A helical minibinder for the sheet face of VirK

This site on VirK, a protein from Pseudomonadota, posed a mixed chemical problem: exposed phenylalanine, valine and alanine side chains lay among arginines and polar loops. A binder had to cover the hydrophobic surface while accommodating the charges around it.

Target sequence: MKSMLPALLGILLATTANAANDSHLLATFPQIELALNAGKQVGVMVDLSLCTPANADTPPTKTRGGLRIDGYRITSDGTLAFADQHFTIDRDGKPILQFLRYQIRLDGDAELTMVVFNMPSYERKGTSLAYKCAISHGLSFFAPQ

Starting binder, 84 residues: FAEEVKNQRRVANYFLGKDPAVSAQLDKFMEFLYEVAKSASPEEQRAVREFADAIIKIGQLVDDPAEALEELKELEAQARAYLS

This is the structural model for those sequences.
Amino acid sequence: MKSMLPALLGILLATTANAANDSHLLATFPQIELALNAGKQVGVMVDLSLCTPANADTPPTKTRGGLRIDGYRITSDGTLAFADQHFTIDRDGKPILQFLRYQIRLDGDAELTMVVFNMPSYERKGTSLAYKCAISHGLSFFAPQ
Amino acid sequence: FAEEVKNQRRVANYFLGKDPAVSAQLDKFMEFLYEVAKSASPEEQRAVREFADAIIKIGQLVDDPAEALEELKELEAQARAYLS
């Protein structure tokens, strides 16, 4: 009886470790599209330090984040488009409403754009920010197996 | 509640207000939602929010004005049928 305890513990730990590794990287546009078409929950990890500012008004940043794709579309040119919005606090502690748009092209190039509105005035804050990223370079996609 | 629709209209105008045909369709649609919102039941308020959110999604996700216009027209027809 005592000699079986280590084996049972090892099995339970291995089972837990396997569950923690069930998501897998979607490294190409077709893999992402297939996962979405299958109704899978696709997660996105964002690391803007790996992206390049796309216009003169966009400062570089090290912002990191994540989302699950809740709604998306494939536009007529084959671009995967999805979005997110946040009611949050800016660096000065002021409330803002933040809209993010993600566009993933068939060739794996991607763009994140952001526009911000001040709250409660609903006046636009600053200009649109844009970052050039790529699949697995600033925007990483994952699905459960 | 009606003030929430006004706020969403401002956001929708930011995304959809550049093309004259799209903007005209947006104005027509948002006026309808605002009229419903003035005396909306709780169920109608939820529906108005969902339609306004869908309008904003069209503006965020559809770059081509002709496609956006067609989607707005289809969505407005659904809203008018649902909300009477």

Nothing was measured, and all structures and binding effects were model predictions. At the start, binder helix 1 lay against target Phe99, Val115, Phe117 and Tyr122, while helix 3 and the following loop reached target Arg73, Ala83 and Arg101. Each design was made from the template, the best design up to that point.

Design 1. The predicted grip of the N7V/V11Y/F15W/Q60D variant loosened, and the template stood. No reliable pose emerged. Binder Val11 and Phe15 had both rested on target Phe99, so larger rings may have crowded that surface, while Q60D put a charge where glutamine had met target Ala83. The effects could not be separated.

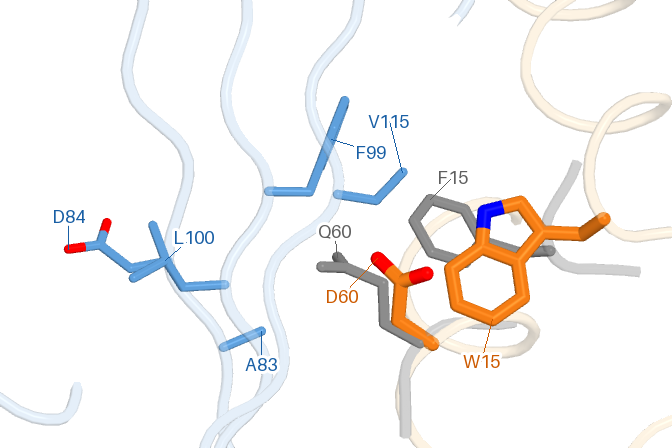
Q60D and F15W, laid onto the earlier pose near target Ala83, Phe99 and Val115, with old side chains gray, new ones orange and target residues blue. Here and below, any dashes link polar atoms that lie close in one sampled model; some don't hold up in repeat predictions, and the text doesn't count them.

Design 2. As for V62Y/D63H, the binder ended up with better predicted binding and became the template. Binder Tyr62 kept valine's contact with target Arg73 and added a hydrogen bond to it. At binder position 63, histidine traded a salt bridge with target Arg101 for contact with Thr75 and Thr79 and a hydrogen bond to Asp77. Binder Glu67 also engaged target Ser76, while binder Glu71 lost its salt bridge to Arg73. The broader polar contact may have outweighed the lost ion pairs.

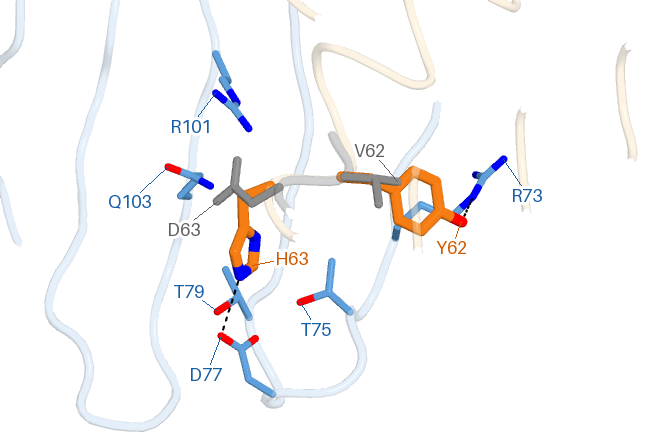
V62Y and D63H among target Arg73, Thr75, Asp77 and Arg101.

Design 3. I56F/G59W: no real change in predicted binding, so neither edit was kept. Binder Phe56 met target Phe99 as isoleucine had. Binder Trp59 reached target Arg101, Thr113 and Val115, where glycine had only grazed Arg101. Lost hydrogen bonds from binder Gln60 and Tyr62 perhaps offset the added surface.

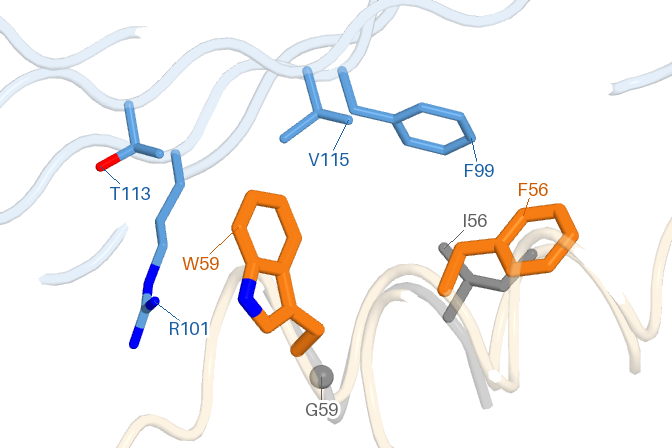
I56F and G59W near target Phe99, Arg101, Thr113 and Val115.

Design 4. Carrying Y62I/E67R, the binder was predicted to bind far worse than the template and could not be placed with confidence. The edits removed the side chains that had hydrogen-bonded to target Arg73 and Ser76. A new positive charge near Arg73 may also have been repelled.

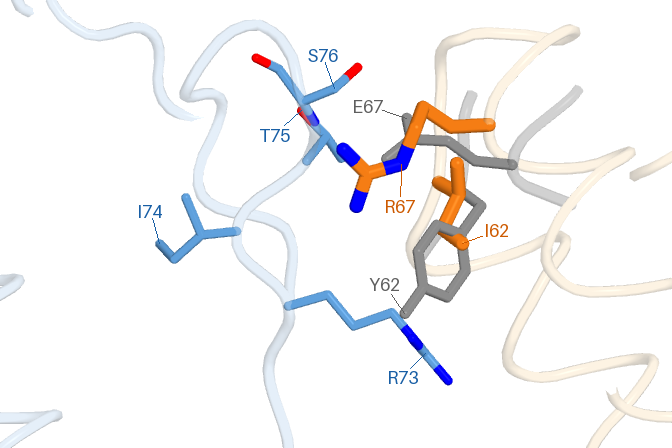
Y62I and E67R beside target Arg73 and Ser76.

Design 5. In the model, N7R/R10E/V11L/Y62T appeared to leave the binder worse at binding, with no dependable pose. Binder Arg10 had lain against target Glu123, so reversing its charge plausibly caused repulsion. Enlarging binder Val11 against target Phe99, Phe117 and Tyr122, or removing the tyrosine from target Arg73, could also have contributed.

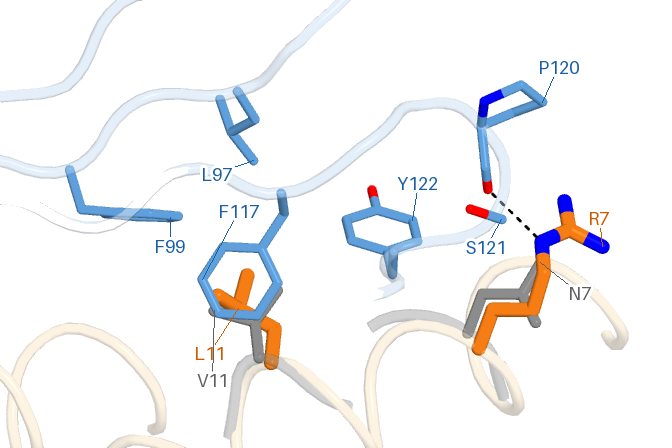
N7R and V11L near target Phe99, Phe117 and Tyr122.

Design 6. Here G59Y/Q60L was examined, and predicted binding was diminished. Binder Gln60 had touched target Ala83 and Phe99 and made a backbone hydrogen bond to Arg101. The new pose was too uncertain to explain the loss, and bulk at position 59 was an incomplete answer, since design 3 had tolerated tryptophan.

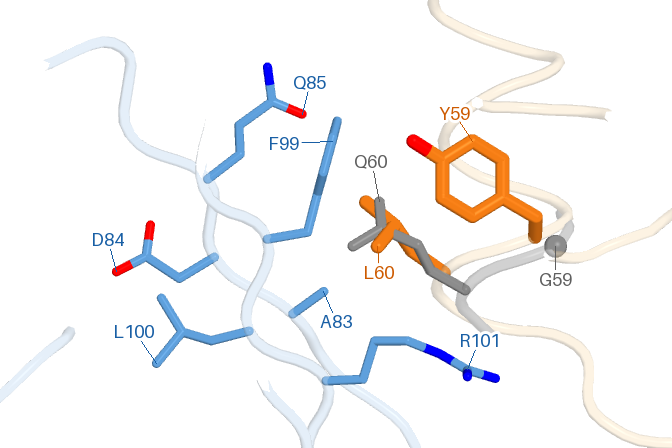
G59Y and Q60L by target Ala83, Phe99 and Arg101.

Design 7. The modelled grip of the N7R/R10N variant tightened, making it the template. Binder Arg7 kept asparagine's contact with target Tyr122, and its longer side chain reached Ser121 and hydrogen-bonded to the Pro120 backbone. At binder position 10, asparagine gave up target Glu123 and shifted its hydrogen bond from the Ser121 backbone to that of Tyr122. Together they seemed to suit this loop's exposed backbone.

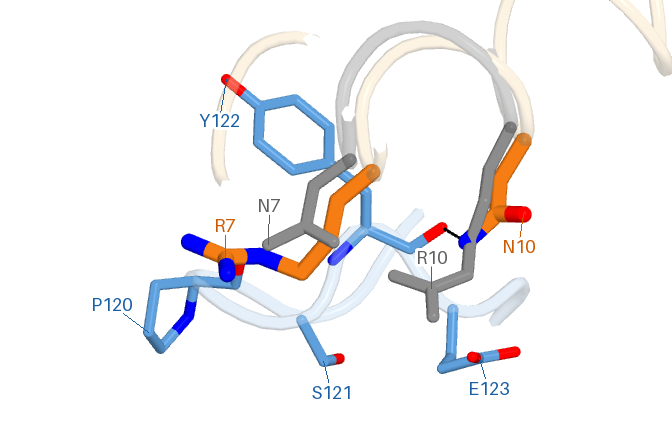
N7R and R10N along the target loop from Pro120 to Glu123.

Design 8. As for N10R/Q60L/H63D, the binder was expected to bind about as well as before, and the template stayed. Binder Arg10 and Asp63 formed salt bridges with target Glu123 and Arg101, respectively, and binder Leu60 added packing against Arg101. Hydrogen bonds to target Asp77 and the Tyr122 backbone disappeared. Exposed salt bridges often barely repay the cost of shedding water, which may explain the even trade.

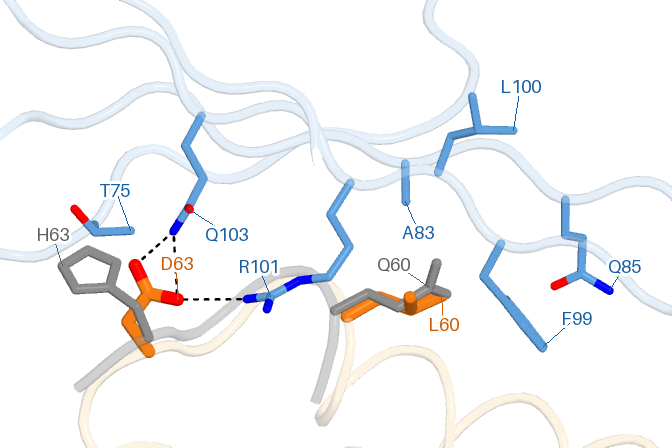
Q60L and H63D near target Ala83, Phe99, Arg101 and Gln103.

Design 9. N10I/Y62V: a far worse binder by prediction. Binder Ile10, lacking asparagine's amide, lost the hydrogen bond to the target Tyr122 backbone and scarcely reached the loop. Binder Glu4 also let go of Tyr122. Binder Val62 still touched target Arg73 but lost tyrosine's hydrogen bond, so both ends of the interface probably suffered.

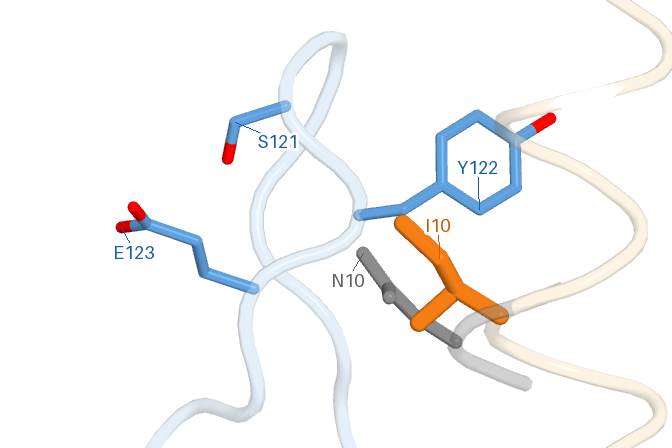
N10I beside target Ser121, Tyr122 and Glu123.

Design 10. Carrying V11T/E67F, the binder fell far below the template in computed binding. Binder Thr11 kept target Phe99 and Phe117 but lost Tyr122, and brought a hydroxyl into hydrophobic surroundings. Binder Phe67 could not replace glutamate's hydrogen bonds to target Ser76. Either mismatch could have been costly.

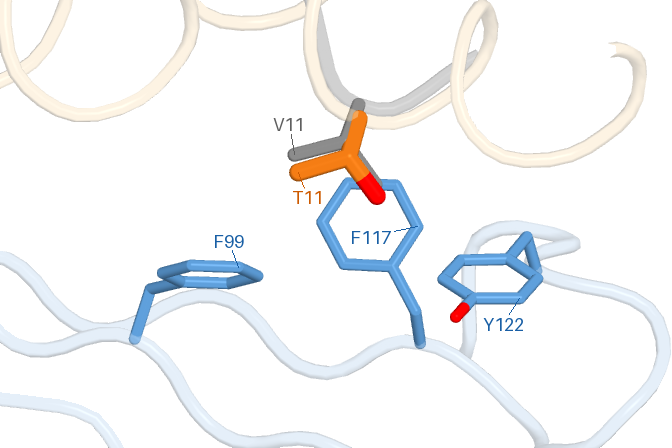
V11T among target Phe99, Phe117 and Tyr122.

Design 11. In the model, R7N/Q8G/N10I appeared to weaken binding. Binder positions 7 and 10 lost their hydrogen bonds to the target backbone at Pro120 and Tyr122, and binder Gly8 lost glutamine's contact with Tyr122. Glycine may also have destabilized helix 1.

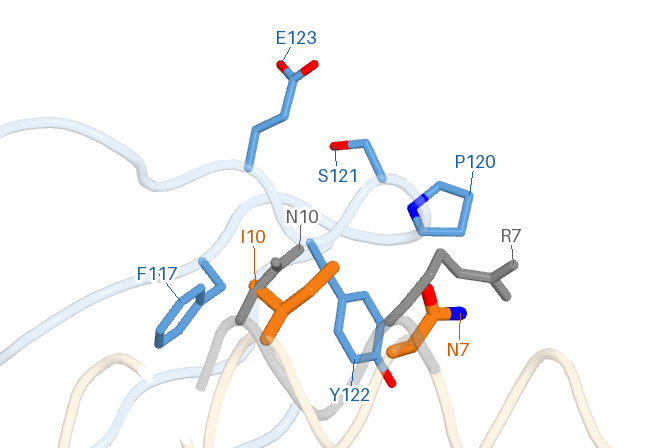
R7N and N10I near target Phe117, Pro120 and Tyr122.

Design 12. Here E31D/A52V/Q60L was examined; predicted binding was enhanced, and all three edits entered the template. Binder positions 31 and 52 had no steady hold on the target before or after. Binder Leu60 retained glutamine's contacts and also leaned on target Arg101, while binder Gly59 gained a backbone hydrogen bond to it. Leucine plausibly suited the nonpolar surface of target Ala83 and Phe99, although it was never tested alone and designs 6 and 8 had carried it without gain.

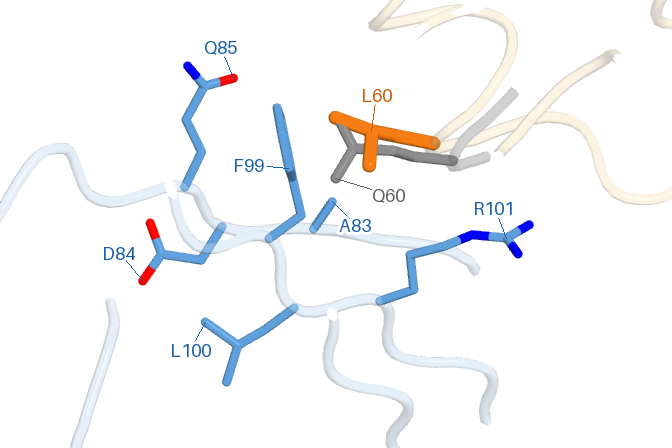
Q60L with target Ala83, Gln85, Phe99 and Arg101.

Design 13. The predicted grip of the N10H/L60D/E67V variant loosened sharply. Binder Asp60 kept the backbone hydrogen bond but lost packing against target Ala83 and Arg101, leaving a probably unfavorable charge beside Phe99. Binder His10 lost the bond to the target Tyr122 backbone, and binder Val67 forfeited both a salt bridge to target Arg73 and a hydrogen bond to Ser76.

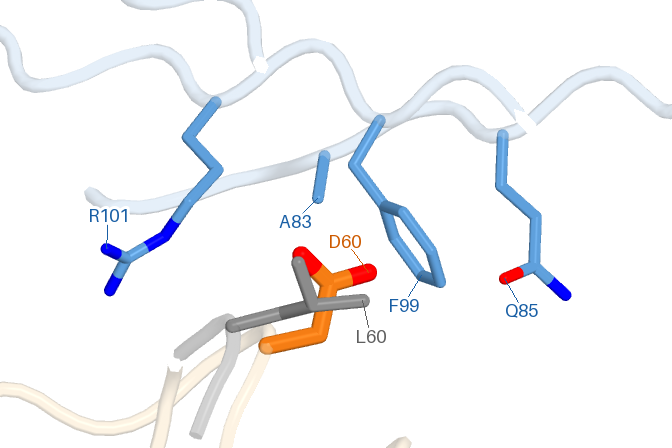
L60D beside target Ala83, Phe99 and Arg101.

Design 14. As for Q8I/V11S/Y14F/L60I, the binder ended up far worse in predicted binding. Binder Ile8 and Phe14 kept their predecessors' partners. The small, polar binder Ser11 lost target Phe99 and Tyr122, and the beta-branched binder Ile60 lost target Ala83, suggesting poorer coverage of the hydrophobic center.

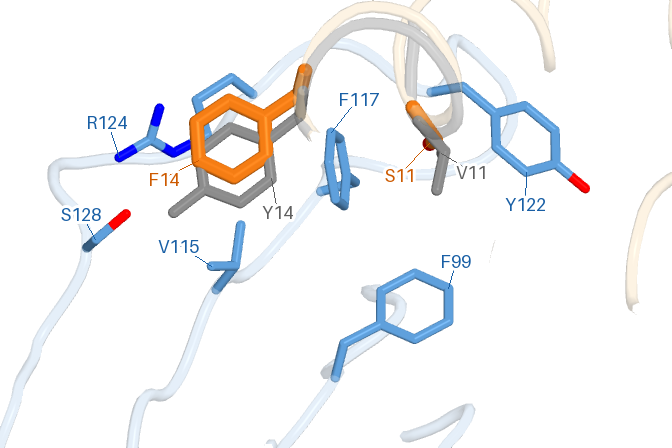
V11S and Y14F near target Phe99, Phe117, Tyr122 and Arg124.

Design 15. S41T/A54G/K57R/H63T: a better predicted binder, adopted as the template. Of these binder positions, only 63 steadily touched the target, where threonine met Gln103 in place of histidine's partners, Thr75 and Thr79. That exchange did not clearly explain the gain, and the other edits may have acted through the fold.

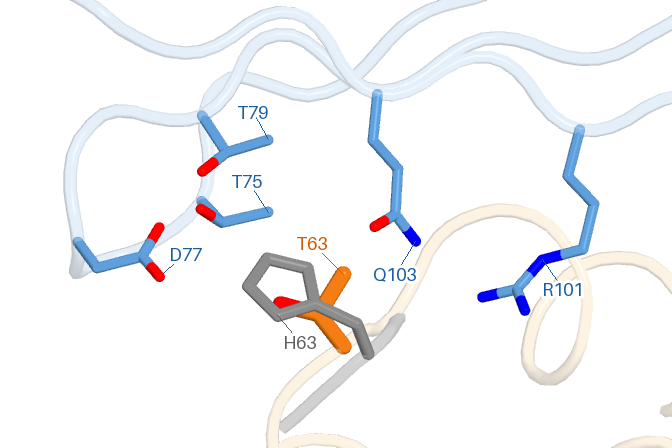
H63T among target Thr75, Thr79 and Gln103.

Design 16. Carrying Y14F/L61F, the binder was expected to bind worse than the template. Binder Phe14 preserved the ring contacts but lacked the hydroxyl that by now bonded to target Ser128. Binder Phe61 added target Ala81, yet the salt bridge to target Arg73 passed from binder Glu67 to Glu71, and binder Thr63 left target Gln103. The missing hydroxyl or this rearrangement may have been responsible.

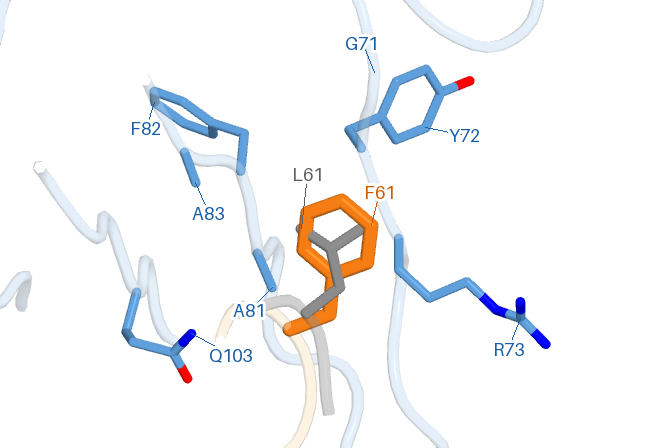
L61F by target Arg73, Ala81 and Phe82.

Design 17. In the model, E4L/E67Y appeared to leave the binder much worse at binding. Binder Leu4 lost glutamate's hydrogen bond to target Tyr122 and only brushed it. Binder Tyr67 touched target Ser76 but lost the hydrogen bond there and the salt bridge to Arg73. Neutral bulk seemed a poor substitute for these carboxylates.

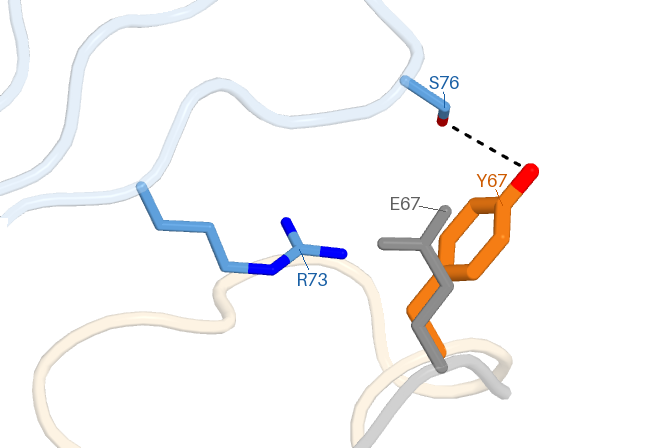
E67Y next to target Arg73 and Ser76.

Design 18. Here F15Y/S23A/Q45E/Y62V was examined, and computed binding was diminished. Binder Tyr15 met target Phe117 instead of Phe99, Arg101 and Val115, perhaps because its hydroxyl fitted the old location poorly. Binder Val62 still touched target Arg73, and binder positions 23 and 45 remained off the interface. Binder Gly59 and Leu60 each lost an interaction with target Arg101.

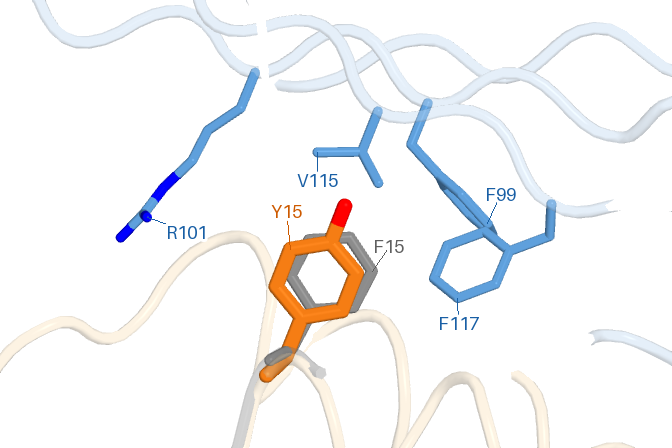
F15Y near target Phe99, Arg101, Val115 and Phe117.

Design 15 was the best overall, with a confidently modelled interface and far better predicted binding than the start. It carried N7R/R10N/E31D/S41T/A52V/A54G/K57R/Q60L/V62Y/D63T.

Final sequence: FAEEVKRQRNVANYFLGKDPAVSAQLDKFMDFLYEVAKSATPEEQRAVREFVDGIIRIGLLYTDPAEALEELKELEAQARAYLS

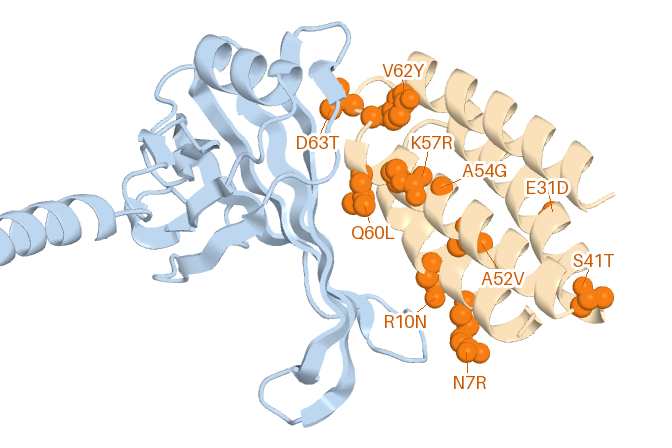
The final complex, with the target pale blue, the binder pale orange and side chains that differ from the start as orange spheres.

Because edits always came in groups, preferences at single positions remained inferences. The predictions favored a hydrophobic center, with binder Val11, Phe15, Ile56 and Leu60 around target Phe99, binder Leu61 on target Phe82, and binder Tyr14 across target Val115 and Phe117, its hydroxyl reaching Ser128. At one edge they favored hydrogen-bonding side chains, binder Glu4, Arg7 and Asn10, along the target Tyr122 loop. At the other they favored binder Tyr62 against target Arg73, a small polar Thr63, and a carboxylate at binder position 67 for target Arg73 and Ser76; every design replacing that glutamate was predicted to be far worse. They disfavored larger or polar replacements for binder Val11, aspartate at position 60, and exchanging the polar edge anchors for hydrophobic side chains.